Interviewer: How does a binder grip a helical surface where greasy and aromatic side chains lie among charged and polar ones? That is the problem on the chromosomal replication initiator DnaA C-terminal domain-containing protein from Tannerella forsythia.

The target is: MKEWALVNRACRACGVSKEELLSNSRKRDVVVARQMLCYVLRKKGYAWQMCGRVVGRDHATAMHGARVFAEQLSLGETLTVHVWQAFEGANALIASAGDRTCSF

The starting nanobody, numbered sequentially rather than by an antibody scheme, is: QVQLVESGGGLVQPRGSLRLSCAASGFVSGIGIMSWYRQAPGKEREMVSTIFLRTGQINYSDSVKGRFTISRDNAKNTVYLHMNSLKPEDTAVYYCNALKGIDFPWGQGTQVTVSS

Predicted complex (target, then binder):
């Protein structure tokens, strides 16, 4: 399934396992991964019901997750920007790799 | 609600340059991010460059870093992609994309062909 390629890509970007992503885990990395996956699935044109099925949630939860991710991304929140850039394959010039030197 | 129109594509020789434009119109308030993507034949659409409109932060994919520059003209609601040192592997349809809330408007795309 095309969705599984996106699931795998999101897991790699966020450093979480597929089992964790599909679980009820409330760890921040896992929650952010799930939210990002809903966001990218929607951006690819998947219906909200499908976004929910992919992450093991209902469509309303998927919409909320995508909205939270989009808001955090637009605000430039560090973890959100980092995982999104890793997912997109973008070259990140942001010093989000845990360095106190420069920020962009 | 938001319309994006790309322009500036064309046929160019290797090492050549092009400038792509993405003009946003309609309800442009609240756009947080503008991006350029591209899709080569038989490949997935991939991100090329992104500008975070609130912070001014800019990101490039590794494949275009140092050769392409994204910029904006807020007065015209337009984002540009300045493409230099073009290679045959840059041949693709280039798409503009915006993030407005959970809306992801796409432009129609503009073809860039780099022939040798």

Designer: Every structure and outcome here is computed, not measured. Each round changes the baseline, the best design so far, and swaps always refer to the binder.

Interviewer: In CDR2, Arg54 grazes target Ser74 and Leu75; in CDR3, Leu99 rests on target Tyr39 and Ala70. Before I order R54K/L99R, does it hurt binding?

Designer: Yes, predicted binding suffers badly, and no reliable pose emerges. A positive charge at 99 may sit poorly near target Lys43, though either swap could contribute.

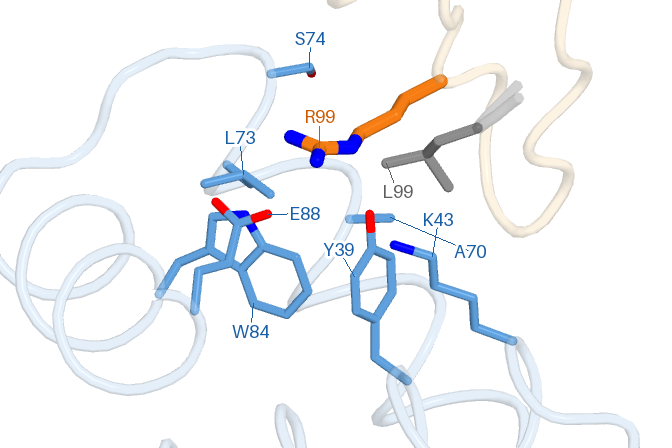
L99R, with the old side chain gray, the new one orange, and target residues including Tyr39, Lys43 and Ala70 blue. These views use one predicted model apiece and draw its polar contacts as dashes; the description keeps to bonds found in a majority of the models.

Interviewer: Val28 and Met34 in CDR1 make no lasting contact. Will the target be bound less tightly after V28T/M34V?

Designer: No, about equally tightly, by prediction. The pose shifts, but neither replacement engages the target. The baseline stays.

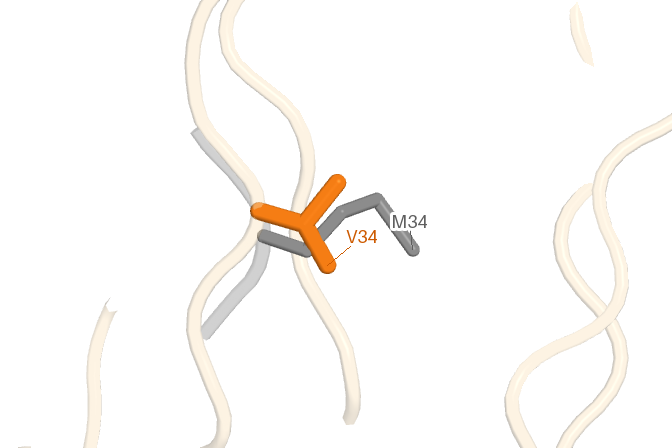
M34V, with no target residue close enough to draw.

Interviewer: Rate F52L/L99I. Phe52 in CDR2 lies against target Leu73, Val81 and Trp84, and binder Leu99 against target Tyr39 and Ala70.

Designer: Harmful, the prediction says. In a shifted pose, Leu52 only skims the target and Ile99 keeps just target Tyr39. Both probably fill their places less well.

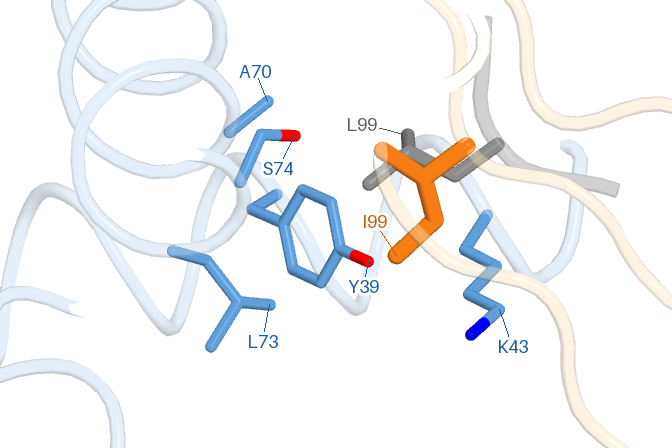
L99I beside target Tyr39, Lys43 and Ala70.

Interviewer: Thr50 in CDR2 touches target Trp84; Ile102 in CDR3 touches target Trp48 and Arg67. Does T50V/I102L weaken or strengthen the association?

Designer: It greatly strengthens the modelled association and becomes the baseline. Val50 keeps target Trp84, while Leu102 adds target Tyr39 and Ala66. As the pose adjusts, Phe52 gains target Gln85 and Leu99 moves onto target Lys43 and Trp84. Leucine branches farther from the backbone, which may suit this pocket, but neither swap is isolated.

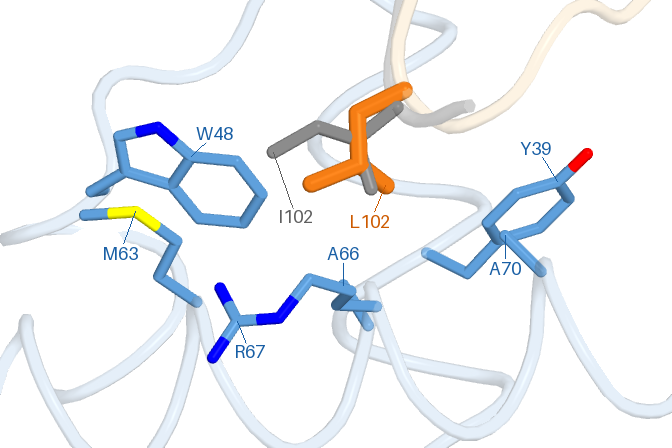
I102L among target Tyr39, Trp48, Ala66 and Arg67.

Interviewer: Phe52 now covers target Leu73, Val81, Trp84 and Gln85; Phe104 in CDR3 covers target Tyr39, Arg42 and Lys43. With F52M/F104L, is the binder less sticky?

Designer: Yes, it is predicted to be far less sticky, with no dependable pose. Flat rings may supply a broad contact that these aliphatic chains cannot.

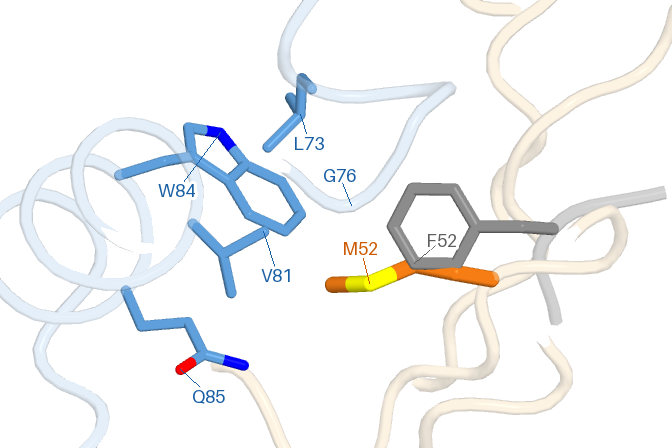
F52M beside target Leu73, Val81, Trp84 and Gln85.

Interviewer: Asn59 in CDR2 touches and hydrogen-bonds to target Gln85; Leu102 nestles among target Tyr39, Trp48, Ala66 and Arg67. Before N59S/L102W goes on the order sheet, does it hurt?

Designer: Yes, computed binding suffers heavily. Ser59 retains the bond, but Trp102 keeps only target Arg67. The binder shifts, gaining backbone bonds to target Asn91 and Leu93 while framework Tyr37 loses its bond to target Glu88. Tryptophan may be too bulky here.

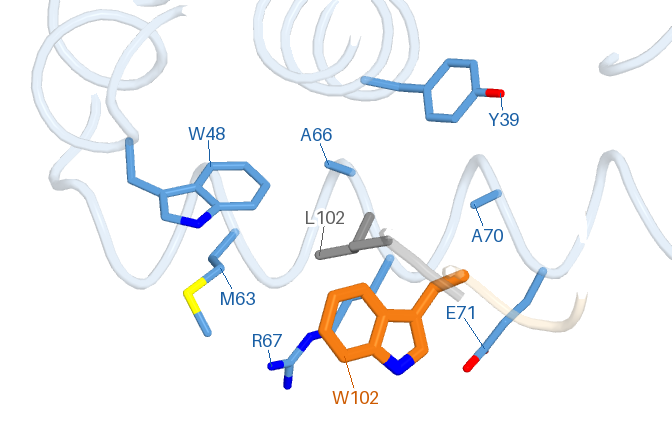
L102W near target Tyr39, Trp48 and Arg67.

Interviewer: Phe52 sits on the patch around target Val81, and Gln57 in CDR2 brushes target Val81 and Gln85. Is the target held less tightly after F52Y/Q57I?

Designer: Yes, much less tightly in the model. Tyr52 hydrogen-bonds to target Gln85 but leaves target Trp84, and Ile57 grazes target Ile94. The pose moves, costing binder Tyr37 and Leu99 their hold on target Lys43. That may explain the drop without showing which swap causes it.

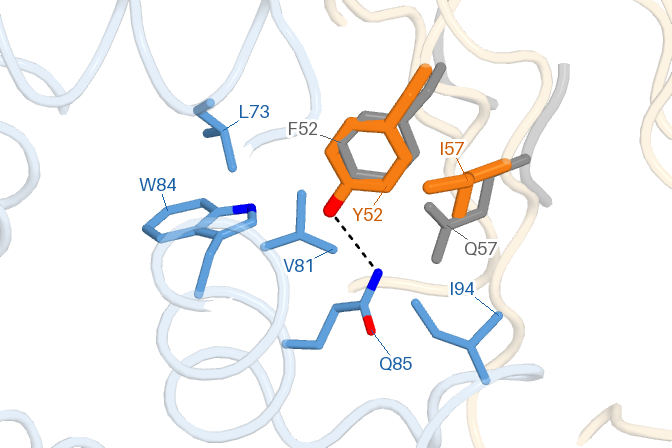
F52Y/Q57I with target Leu73, Val81, Trp84, Gln85 and Ile94.

Interviewer: How do you rate F52Y/L99H? Phe52 has that same patch, and Leu99 leans on target Lys43 and Trp84.

Designer: Beneficial, by prediction, and it is the new baseline. Tyr52 again bonds to target Gln85. His99 keeps leucine's partners and hydrogen-bonds to target Tyr39 and Lys43, though Val50 leaves target Trp84. Rings with polar atoms probably suit this mixed surface because they can pack and bond at once.

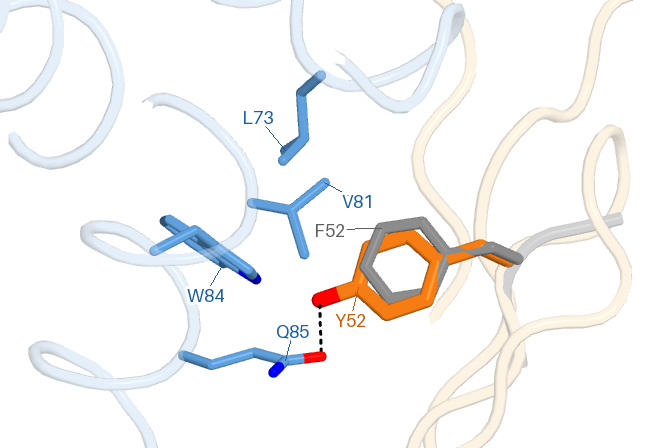
F52Y against target Leu73, Val81, Trp84 and Gln85.

Interviewer: Tyr52 contacts target Leu73, Val81 and Gln85. Does Y52D strengthen or weaken the association?

Designer: It sharply weakens the predicted association, leaving no credible pose. Aspartate removes the ring and probably puts a charge against greasy side chains, where shedding water is costly.

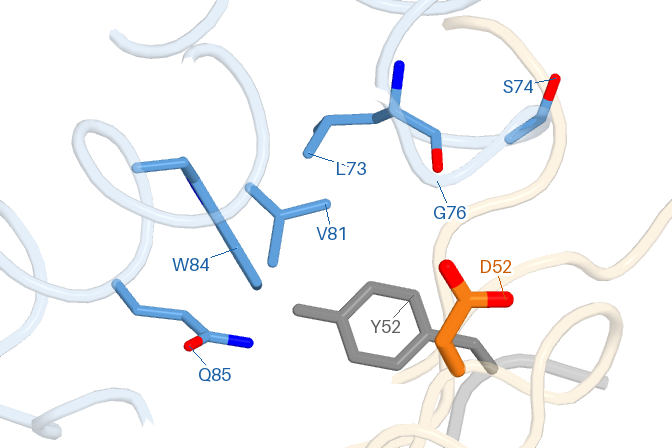
Y52D near target Leu73, Val81 and Gln85.

Interviewer: Gln57 skims target Val81 and Gln85, while Asp103 in CDR3 has no stable partner. Does Q57I/D103E make the binder less sticky?

Designer: No, it is expected to be about equally sticky, and the baseline stands. Ile57 just brushes target Gln85, and Glu103 stays free. So Q57I is tolerated in this setting, despite the earlier drop with F52Y.

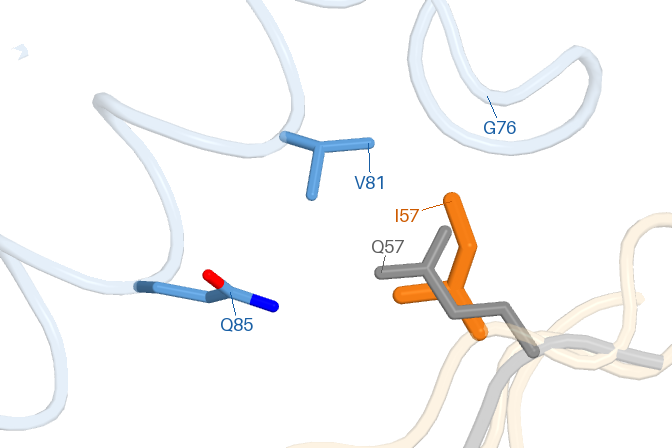
Q57I near target Gly76, Val81 and Gln85.

Interviewer: Ile33 in CDR1 touches target Leu73, and Leu102 fills the pocket by target Trp48. Before I order I33D/L102E, does binding suffer?

Designer: Yes, severely in the prediction, with no trustworthy pose. Both swaps put carboxylates where hydrocarbon packed, and nearby target Arg67 apparently cannot compensate.

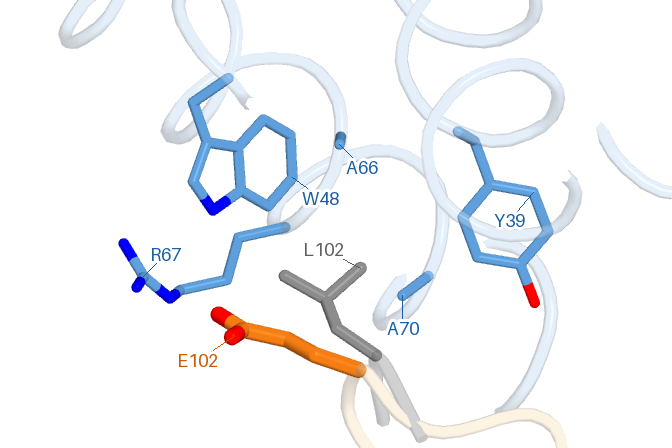
L102E laid onto the earlier design's pose, with target Tyr39, Trp48 and Arg67.

Interviewer: Take Ile33 alone, still against target Leu73. Will the target be bound less tightly after I33L?

Designer: No, more tightly, as modelled, so Leu33 joins the baseline. It touches the same target residue, and the contacts alone don't explain the gain.

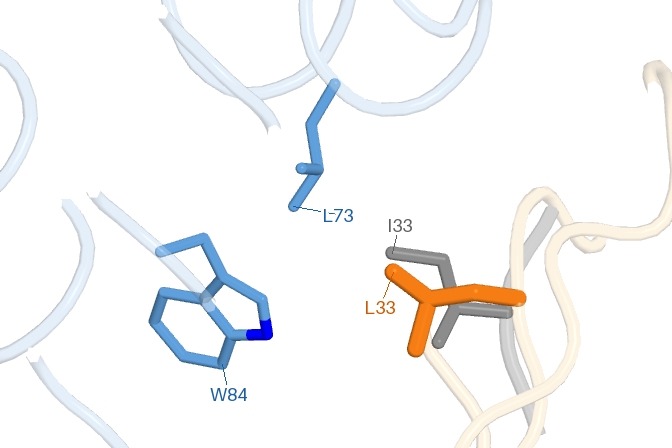
I33L beside target Leu73 and Trp84.

Interviewer: Phe104 lies across target Tyr39, Arg42 and Lys43. Rate F104G.

Designer: Very harmful to predicted binding. Gly104 scarcely reaches target Lys43, and binder Tyr37 loses its bonds to target Lys43 and Glu88. New polar contacts, including a salt bridge from binder Glu44 to target Lys44, don't make up for it. The ring probably steadies this side of the interface.

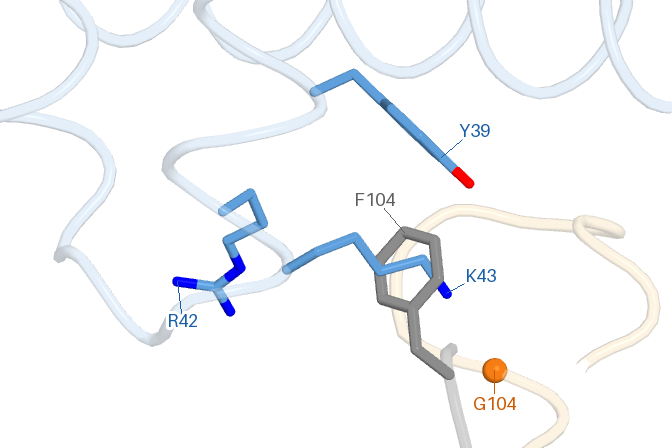
F104G with target Tyr39, Arg42 and Lys43.

Interviewer: Binder Met34 has no regular target contact. Does M34I weaken or strengthen the association?

Designer: Neither appreciably, in the model. Ile34 also stays clear of the target and isn't kept.

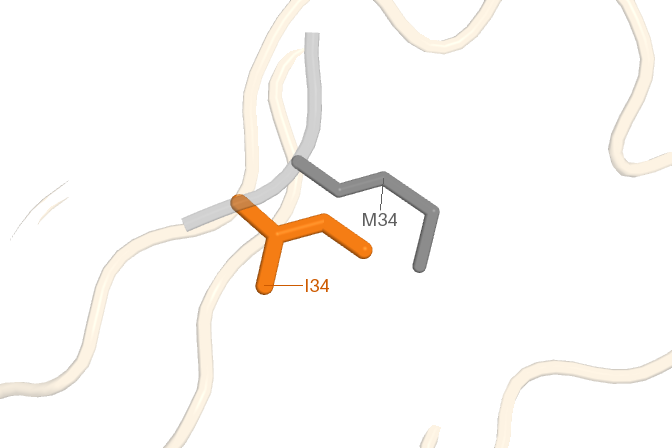
M34I, with no target residue near enough to show.

Interviewer: Tyr52 bonds to target Gln85, and His99 to target Tyr39 and Lys43. Does reverting them with Y52F/H99L make the binder less sticky?

Designer: Yes, less sticky, by prediction. Phe52 regains target Trp84 and Leu99 meets target Tyr39, Leu73 and Ser74, but those hydrogen bonds vanish. Greasy contact alone seems not to replace them.

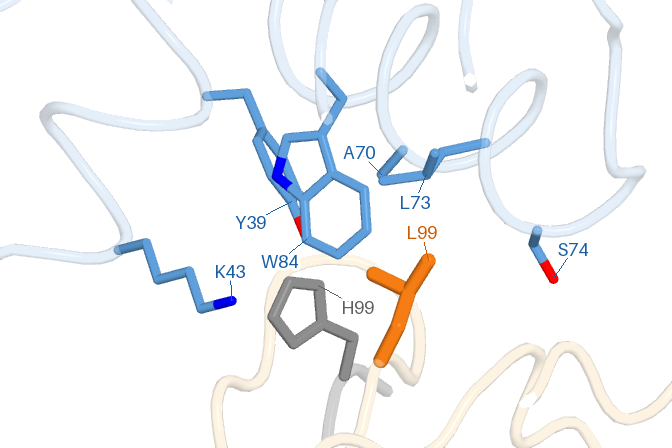
H99L among target Tyr39, Lys43, Leu73 and Ser74.

Interviewer: Gly32 in CDR1 grazes target Ser74; His99 sits among target Tyr39, Lys43 and Trp84. Before I order G32R/H99T, does it hurt?

Designer: Yes, computed binding falls steeply. Arg32 settles against target Ser74, but Thr99 keeps only the bond to target Tyr39. Threonine may be too short to span the site, although the arginine could share the blame.

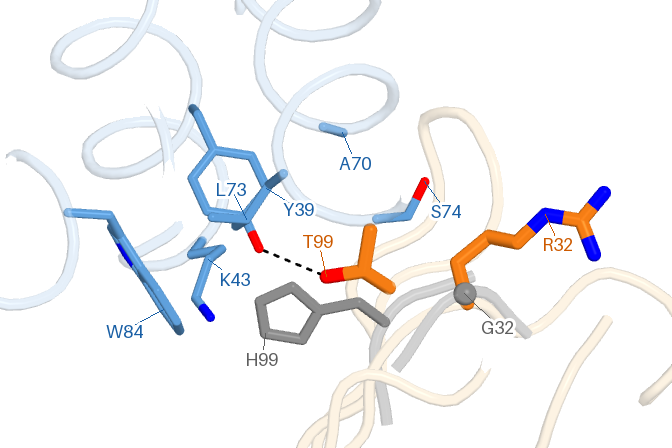
G32R/H99T with target Tyr39, Lys43, Ser74 and Trp84.

Interviewer: Binder Val28 has no persistent contact. Is the target held less tightly after V28T alone?

Designer: No, the predicted grip is about equal, presumably because Thr28 doesn't engage the target either. Valine stays.

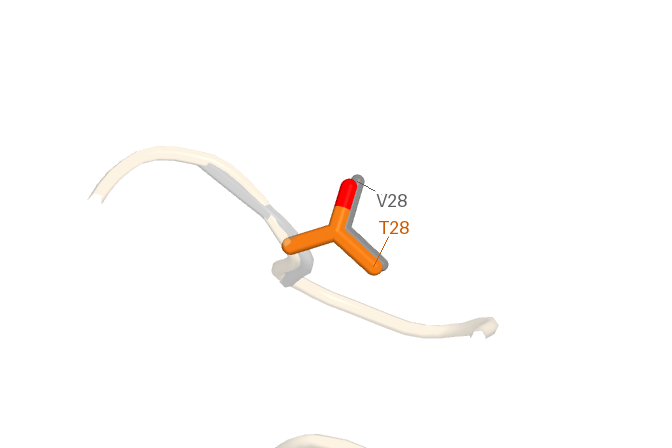
V28T, with no target residue within drawing range.

Interviewer: Rate I58L/D103E. Neither Ile58 in CDR2 nor Asp103 in CDR3 consistently touches the target.

Designer: Essentially neutral, the model suggests. Both replacements preserve the chemistry and stay off the interface. The baseline is unchanged.

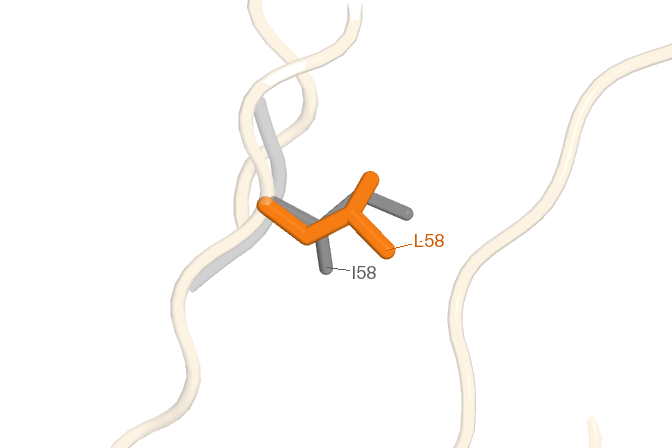
I58L, with no target residue close enough to appear.

Interviewer: Binder Arg54 now hydrogen-bonds to target Ser74. Does R54S weaken or strengthen the association?

Designer: Neither, to judge by the prediction, so arginine stays. Ser54 bonds to the backbone of target Ser74, suggesting that the long, charged side chain is dispensable.

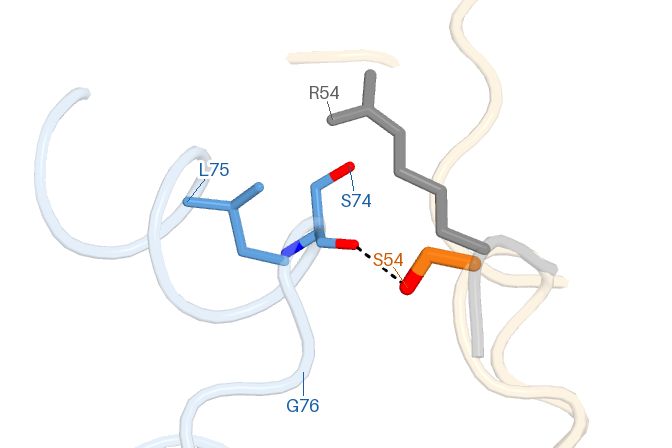
R54S beside target Ser74, Leu75 and Gly76.

Interviewer: Which design comes out best overall?

Designer: The one carrying I33L/T50V/F52Y/L99H/I102L. Its predicted binding is far better than the starting design's, and its interface is modelled with confidence.

Its sequence is: QVQLVESGGGLVQPRGSLRLSCAASGFVSGIGLMSWYRQAPGKEREMVSVIYLRTGQINYSDSVKGRFTISRDNAKNTVYLHMNSLKPEDTAVYYCNAHKGLDFPWGQGTQVTVSS

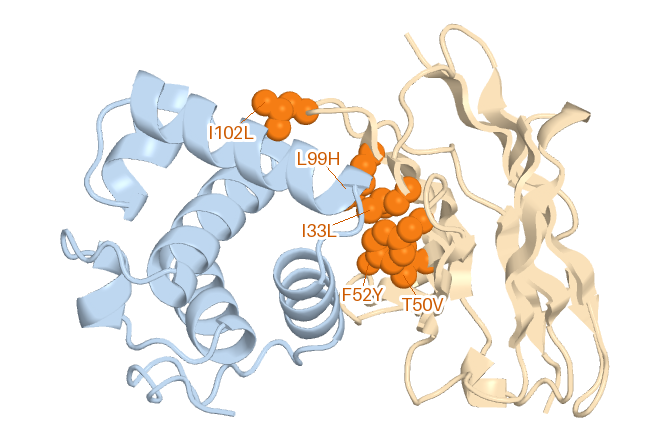
The whole final complex, with the target pale blue, the binder pale orange and side chains that differ from the start as orange spheres.

Interviewer: So what does this target want from a binder?

Designer: The predictions favor fitted hydrophobic side chains: leucine at 33 against target Leu73, leucine at 102 in the pocket by target Tyr39 and Trp48, and phenylalanine at 104 across target Tyr39, Arg42 and Lys43. They also favor a pair of rings that hydrogen-bond, Tyr52 to target Gln85 and His99 to target Tyr39 and Lys43. Binder Tyr37 and Asn97 add bonds to that lysine, though neither is varied. Val50 arrives with Leu102 and ends without a steady contact, so its own value is uncertain.

Binder positions 28, 34, 58 and 103 tolerate the mild swaps tried, as 54 does serine, with no clear predicted gain. The predictions argue against losing the ring at 52 or 104, and against aspartate at 52. Less certainly, since the evidence comes from paired swaps, they disfavor charges at 33, 99 and 102, a short side chain at 99, and tryptophan's bulk at 102.